# Mutating a minibinder against a gammaproteobacterial thioesterase

The target was a thioesterase from Gammaproteobacteria.

Target sequence: MDALGHLNNVVYYRYAETARIHYLEKLGMFNKQSFLVLAQASCKYILPVVYPETLQIGVRCKKIGTTSIVFEYLFYSQQQQKTVATAQAVVVNLDKETNKSKPWSEQQRQDVFALEQTVNHIPEH

Starting binder sequence: MSSFFNYLRINKKHGPYLMTQLTITSPSDEPLFDRLDRIARKAARKGDIELLKKVLALQDNGEYDEEILDALEKKLENQ

In silico complex, binder last:
């Protein structure tokens, strides 16, 4: 919360991470052999949000590379009936043993496309 | 009240998305949500899927308080 009672813009990064964790858990991508590292994040603030609020948070895979995923986010205010922010994040797949980036498995890639297909979206690849 | 995970498409300016929902009723709710969110991040980093699923379910249903968070944090520290 900022000094004016508005939702602090920094918390959008936290909400994006929450949505990303739900997304990745749904795909079963958290495990003991790999570590998903946030390499880049950005957010565009469109409209301020005032408490109380119900945010609908959209997440999708914008692009899946060899060792990375670009996530894209949309923050929609139920109270205002408008998009209040958008965001992007780049996640890199690291091997916990070697600490080097590693390719997504074919199964992981197929799981991403299958999930995105449920909302009629095809990530760049 | 806390977040609910929903499956909703928005097919307008920004195209289709997998949707979740977060209800924020007051600034005083943020500290507890922040703690739960940190637990989720740590569980994900460690690959503790059982704990992660429990934490995500608590985020979705909002049924958590300081006692629940204390217990989860203690469990995480014992790993």
């Amino acid at each position: 919360m900022d000094a004016l009672g508005h939702l602090n813009n920094v918390v959008y990064y936290r909400y994006a991470e929450t949505a990303r964790i739900h997304y990745l858990e749904k795909l079963g991508m958290f495990n003991k052999q790999s570590f998903l590292v946030l390499a880049q994040a950005s957010c565009k603030y469109i409209l301020p949000v005032v408490y109380p609020e119900t945010l609908q948070i959209g997440v999708r895979c914008k692009k899946i590379g060899t060792t990375s995923i670009v996530f894209e986010y949309l923050f929609y205010s139920q109270q205002q009936q408008k998009t209040v922010a958008t965001a992007q994040a780049v996640v890199v797949n690291l091997d916990k043993e070697t600490n080097k980036s590693k390719p997504w498995s074919e199964q992981q890639r197929q799981d991403v496309f299958a999930l995105e297909q449920t909302v009629n979206h095809i990530p760049e690849h | 009240m806390s977040s609910f995970f929903n499956y909703l498409r928005i097919n307008k300016k920004h195209g289709p998305y997998l949707m979740t929902q977060l209800t924020i009723t007051s600034p005083s709710d943020e500290p507890l949500f922040d703690r739960l969110d940190r637990i989720a991040r740590k569980a994900a980093r460690k690959g503790d899927i059982e704990l992660l699923k429990k934490v995500l379910a608590l985020q979705d249903n909002g049924e958590y308080d300081e006692e629940i968070l204390d217990a989860l944090e203690k469990k995480l520290e014992n790993q």

All structures and effects on binding were computed, not measured in an experiment.

## H14F

H14F was predicted to enhance affinity relative to the starting binder. In a binder loop, H14 had touched target L74 and made a backbone hydrogen bond to target R60. F14 gave up that bond and lay against target Q56, L74 and Y76, a patch that probably suited a nonpolar ring. Binder L8 also gained contact with target H22, Y23 and V59. This mutant became the parent sequence.

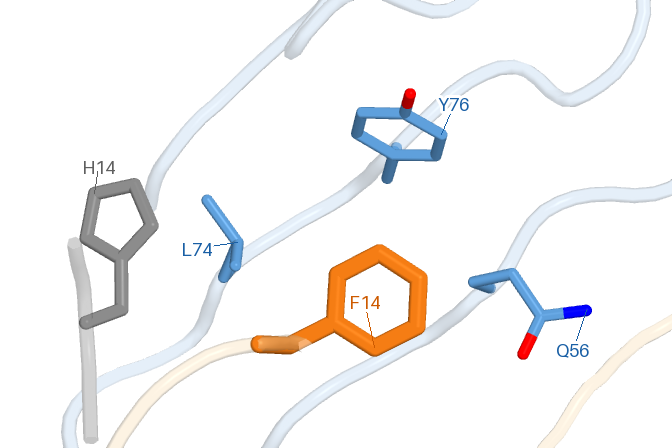
H14F, with the old binder laid onto the new pose, showing the old side chain in gray, the new one in orange and target Q56, L74 and Y76 in blue. Throughout, dashed lines are the polar contacts of just the one model drawn; the discussion ignores those that don't recur across predictions.

## M1E+P16D+L18Y

The M1E+P16D+L18Y mutant was modelled to bind worse than the parent sequence and was dropped. Binder position 1 had no lasting contact either way. In the loop, P16D exchanged contact with target V119 and H121 for a salt bridge to R60. On the binder strand, L18Y kept its backbone bond to target V59 but also lost V119. The salt bridge may not have repaid the lost packing.

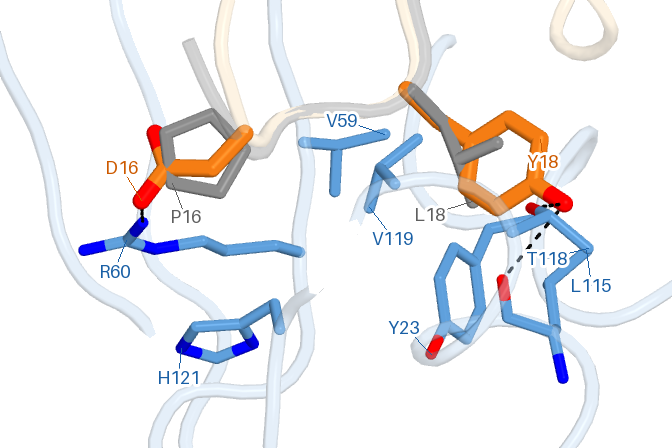
L18Y and P16D among target Y23, V59, R60, L115, V119 and H121.

## I24S+D34M

With I24S+D34M, predicted binding deteriorated sharply, and the parent sequence was kept. The mutant could not be placed reliably on the target. On the binder strand, I24 had nestled among target L7, Y15 and Y51, while D34 in the second helix had formed a salt bridge with target R14. Losing the hydrophobic anchor, the charge pair or both could have been responsible.

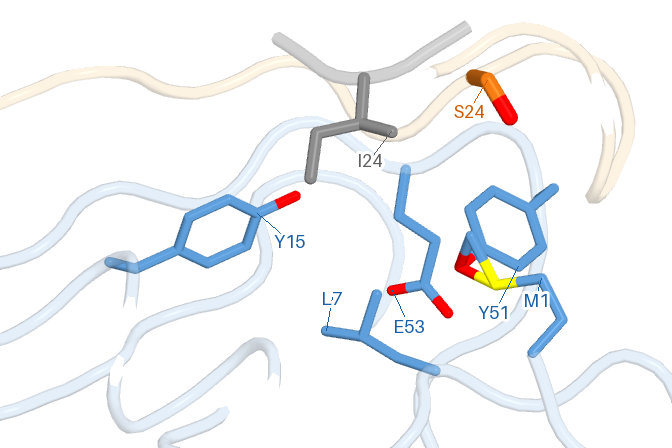
I24S with target M1, L7, Y15, Y51 and E53.

## L8G+Y17S

Predicted affinity for L8G+Y17S was severely compromised, and the mutant was discarded. Glycine in the binder's first helix removed the leucine contacts with target H22, Y23 and V59, and may have loosened the helix. On the strand, Y17 had covered target G58 to R60, E72 and L74, whereas S17 hydrogen-bonded to target V59 and E116. The binder also shifted on the target, so neither mutation could be blamed alone.

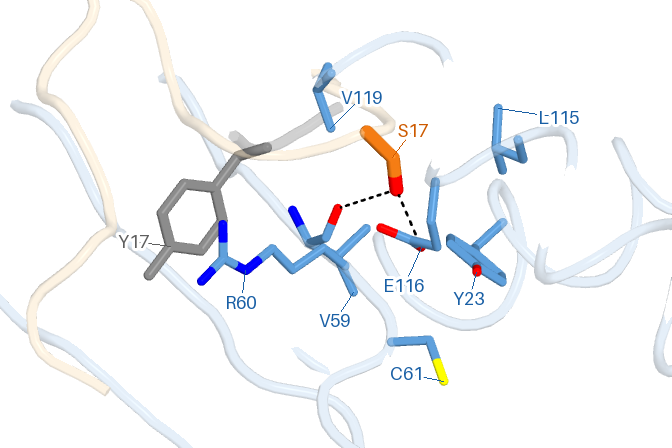
Y17S near target V59, R60, L115 and E116.

## L18V+S26L

L18V+S26L was predicted to reduce affinity greatly and was not retained. Binder V18 kept the leucine's partners, target Y23, L115 and V119. Loop residue L26 gained fuller contact with target Y51 and a backbone bond to E53. Binder L8 lost target H22, Y23 and V59, but the contacts did not clearly explain so large a decline.

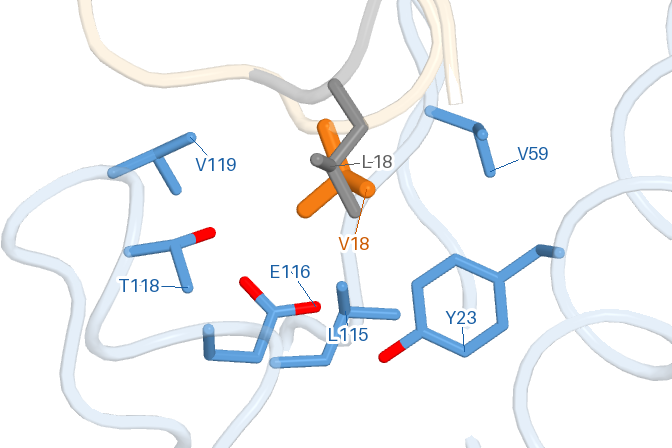
L18V beside target Y23, V59, L115 and V119.

## F14I+P27A

The F14I+P27A mutant bound worse in the model, so the parent sequence stood. Binder I14 still met target Q56, L74 and Y76, and A27, at the start of the second helix, still met target M1 and Y51. Binder L8 again lost its contacts. The aromatic ring's breadth or proline's rigidity may have mattered, but neither was tested alone.

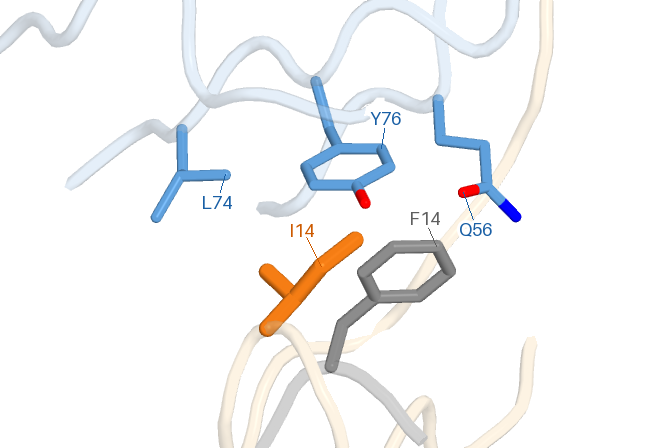
F14I against target Q56, L74 and Y76.

## K13G+F33Y+D37L

With K13G+F33Y+D37L, predicted binding improved over the parent sequence. Binder loop position 13 stayed off the interface. In the second helix, Y33 kept the ring's contacts with target R14 and Y15 and added a hydrogen bond to T18. D37L gave up its own bond to target T18, but replaced a negative charge near target E17 with a neutral contact. Both the new hydroxyl and the relief of repulsion plausibly helped. All three mutations were carried forward.

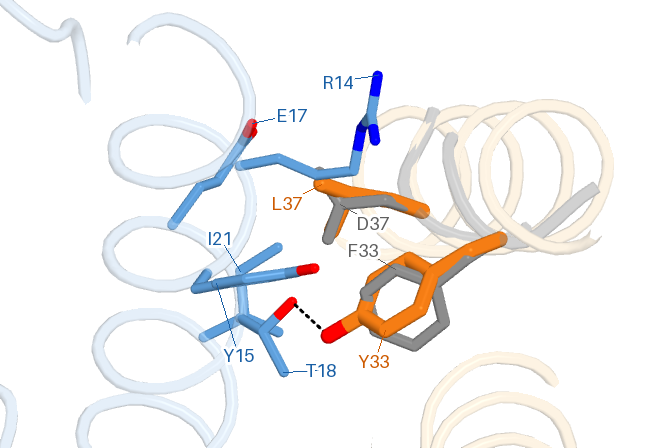
D37L and F33Y facing target R14, Y15, E17 and T18.

## Y17W+E30L+L37D

Computed affinity for Y17W+E30L+L37D was badly compromised, and the mutant was set aside. Binder W17 covered the same target residues as the tyrosine. In the second helix, E30L removed a salt bridge to target R14 and hydrogen bonds to Y15 and Y51, while L37D put an acid back beside target E17. These helix mutations seemed the likelier causes.

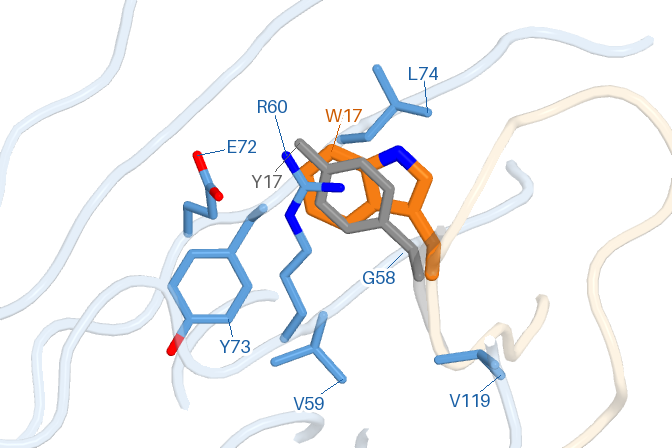
Y17W over target G58, V59, R60, E72, Y73 and L74.

## L22F+R45Y

L22F+R45Y was predicted to roughly preserve affinity. On the binder strand, F22 kept target Y15 and I57 and also reached T18. In the second helix, Y45 kept target F35 and the backbone bond to K96, and now also rested against that lysine. The added contacts brought no evident net benefit, and the parent sequence was unchanged.

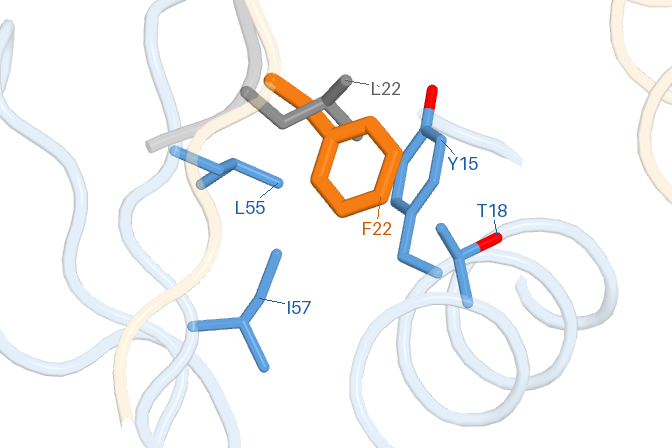
L22F among target Y15, T18, L55 and I57.

## Y33D+L56Y

The Y33D+L56Y mutant was expected to bind far worse and was dropped. No dependable bound arrangement emerged. Binder Y33 had engaged target R14, Y15 and T18, and aspartate offered no comparable surface. In the third helix, L56 had fitted against target I21, H22 and E25, where tyrosine may have been too bulky.

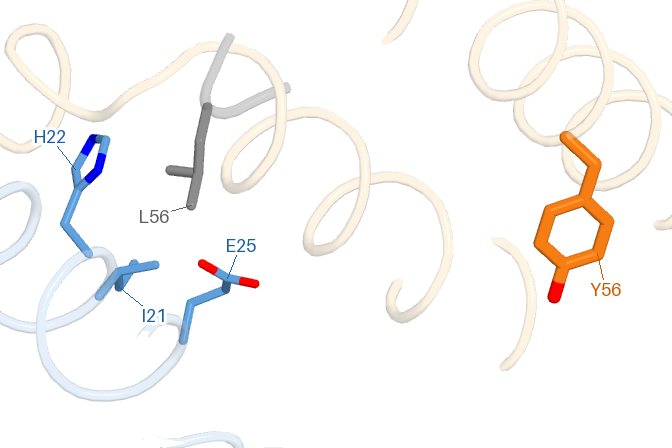
L56Y, with the mutant laid onto the earlier design's pose, beside target I21, H22 and E25.

## A44R

With A44R alone, predicted binding deteriorated steeply, and alanine was retained. In the binder's second helix, A44 had sat against target F30. Arginine met target L24 instead, and binder Y7 and Q59 lost their contacts with target Q56 and T18, respectively. A long, charged side chain apparently did not suit a spot where a methyl group had met an aromatic ring.

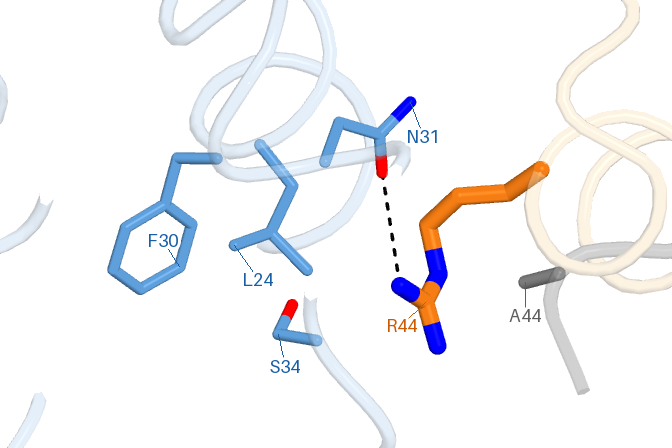
A44R near target L24, F30, N31 and S34.

## F4T+L56Y

Predicted affinity for F4T+L56Y was compromised, so neither mutation was kept. In the binder's first helix, F4T lost target A19, H22 and V59. Binder Y56 held target H22 and E25 but lost I21, and binder I49 left target F30. Either mutation could have cost useful nonpolar contact. The milder decline suggested that Y33D had contributed to the result for Y33D+L56Y.

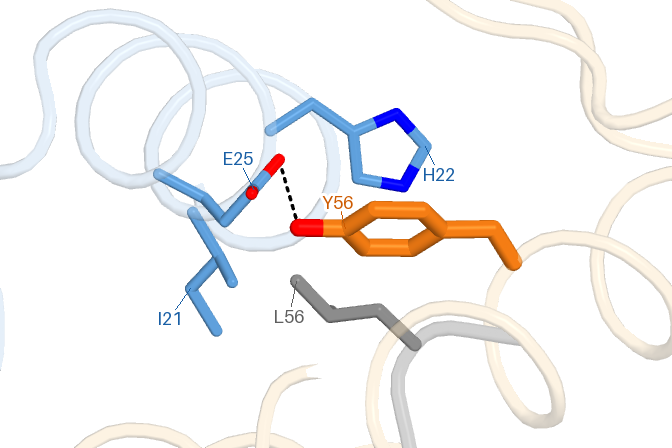
L56Y alongside target I21, H22 and E25.

## E30A+A40L

E30A+A40L was predicted to reduce affinity substantially and was discarded. Binder position 40 only grazed target I21 with either side chain. E30A, in the same helix, erased the salt bridge to target R14 and the hydrogen bonds to Y15 and Y51. Both mutants lacking E30 had fared very poorly, which implicated this polar network, although neither isolated it.

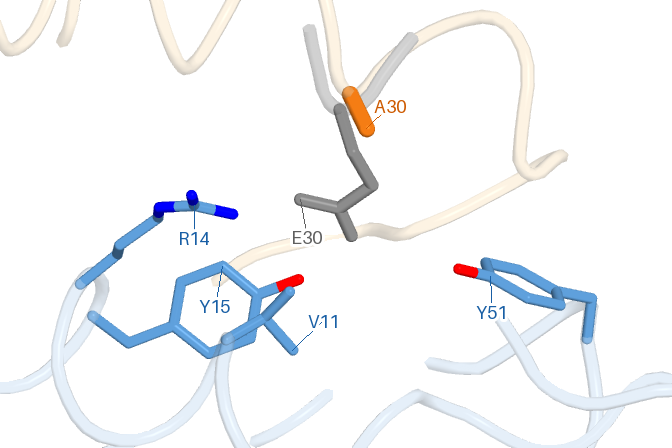
E30A with target V11, R14, Y15 and Y51.

## G15Q+T20I

The G15Q+T20I mutant was modelled to bind better and became the parent sequence. Binder loop residue Q15 made no persistent contact. On the strand, T20 had offered only a backbone bond to target I57. I20 kept that bond and settled against target T18, A19, H22 and I57. Filling this site with a nonpolar, strand-favoring side chain was the likeliest explanation, though binder F4 and Y7 also gained contacts.

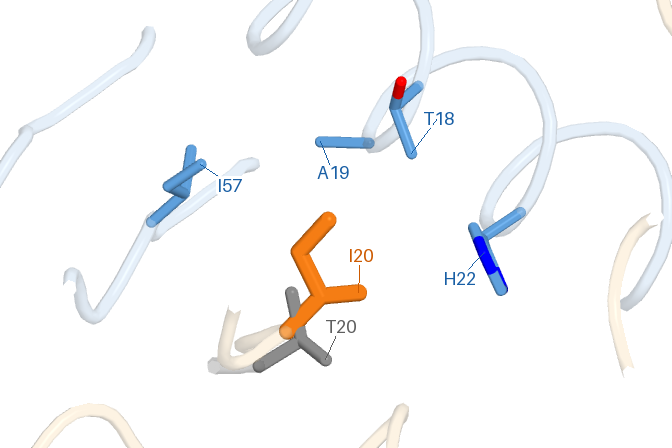
T20I among target T18, A19, H22 and I57.

## Y17A+R45F

With Y17A+R45F, predicted binding improved, and both mutations were carried forward. Binder A17 left the tyrosine's patch on target E72 to L74, paired its backbone with target V59 and touched R60, L115 and E116. Binder F4 moved from target H22, Y23 and K26 to Y76, joined there by binder Y7. Binder F45 lay against target F35 and K96, much as Y45 had in a neutral mutant. That resemblance pointed to the rearrangement around A17 as the source of the gain, without proving it.

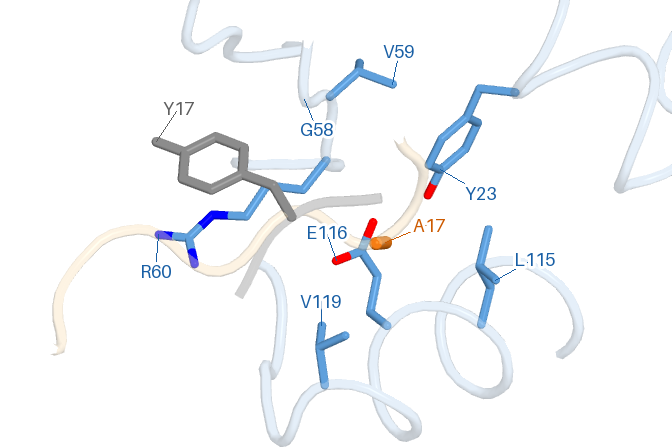
Y17A near target G58, V59, R60, L115 and E116.

## L22I

Predicted affinity for L22I was essentially unaltered, and leucine stayed. On the binder strand, both isomers touched target Y15 and I57 and made the backbone bond to L55. The site appeared indifferent to where the side chain branched.

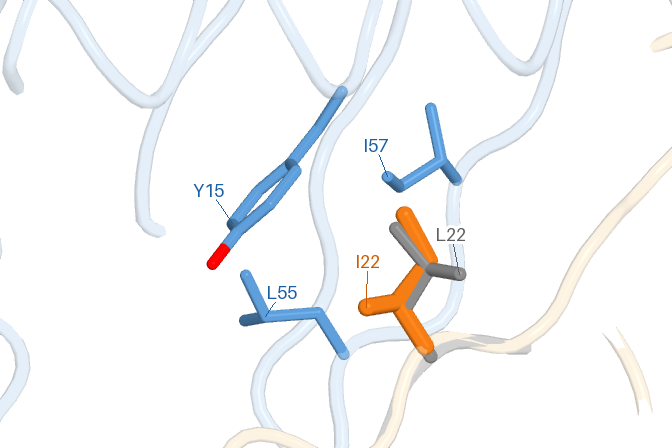
L22I beside target Y15, L55 and I57.

## F5L+P16V+L22I

F5L+P16V+L22I was predicted to leave affinity about level with the parent sequence, which was kept. Binder position 5, in the first helix, had no stable target partner before or after. Loop residue V16 touched target G58 as proline had, and I22 reproduced the leucine's contacts, consistent with the neutral result.

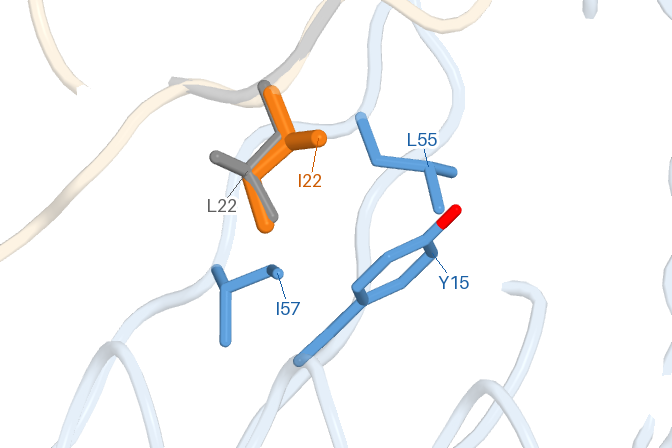
L22I in the triple mutant, with target Y15, L55 and I57.

## L18F+L22I

The L18F+L22I mutant bound much like the parent sequence in the model and was not adopted. Binder F18 kept target H22, Y23 and K26 and the backbone bond to V59, though it no longer packed against that valine. Binder I22 again behaved like leucine. Position 18 seemed to accept a ring without profiting from it.

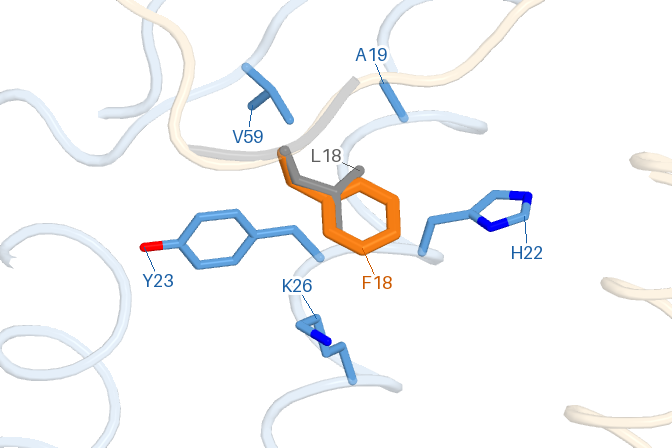
L18F among target A19, H22, Y23, K26 and V59.

## F5L

With F5L, predicted binding held about steady, and the parent sequence was retained. Neither side chain engaged the target consistently from this position in the first helix. Binder Q15 lost its contact with target V119 at no apparent cost.

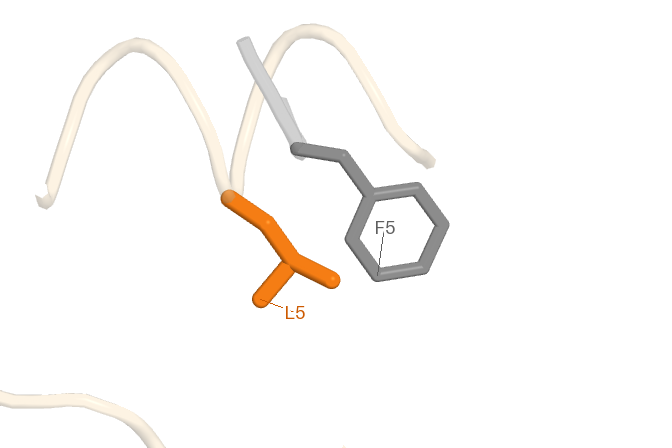
F5L, with no target residue close enough to be drawn.

## The best design

The best design came from the Y17A+R45F step and carried K13G+H14F+G15Q+Y17A+T20I+F33Y+D37L+R45F. It was predicted to bind far better than the starting binder, and its interface was modelled with confidence.

Final binder sequence: MSSFFNYLRINKGFQPALMIQLTITSPSDEPLYDRLLRIARKAAFKGDIELLKKVLALQDNGEYDEEILDALEKKLENQ

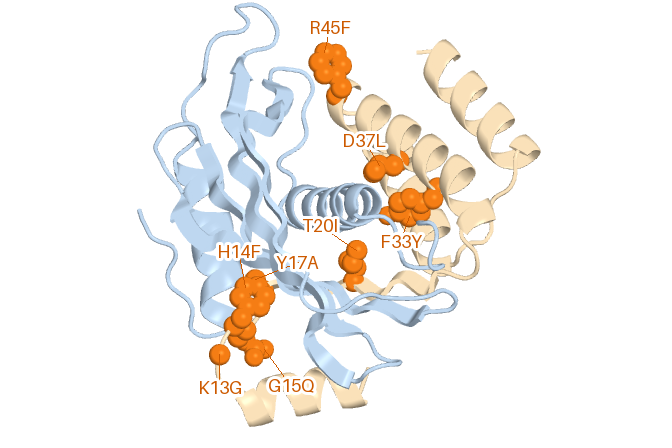
The whole final complex, with the target in pale blue, the binder in pale orange and the side chains that differ from the start as orange spheres.

## What the predictions favored

The predictions favored a binder strand whose backbone paired with target E53, L55, I57 and V59, with hydrophobic side chains at binder positions 18, 20, 22 and 24. Isoleucine suited 20 and 24, while 18 accepted leucine or phenylalanine, and 22 accepted either of those or isoleucine. An aromatic residue was favored at binder position 14. With a small alanine at 17, F14 ended up on the target patch that Y17 had once covered, around G58, R60 and E72 to L74.

Along the binder's second helix, the favored pattern matched the target's polar groups. Binder E30 hydrogen-bonded to target Y15 and Y51, Y33 to target T18, and D34 and R41 formed salt bridges with target R14 and E17. Neutral L37 sat beside target E17, small A44 against target F30, F45 against target F35 and K96, and third-helix L56 against target I21, H22 and E25.

The clearest thing to avoid was arginine at binder position 44. Combined mutants also argued, less directly, against removing E30 or D34, placing an acid at 33 or 37, putting tyrosine at 56, or trading F4, L8 or I24 for small or polar residues. Extra contacts alone did not guarantee better predicted binding.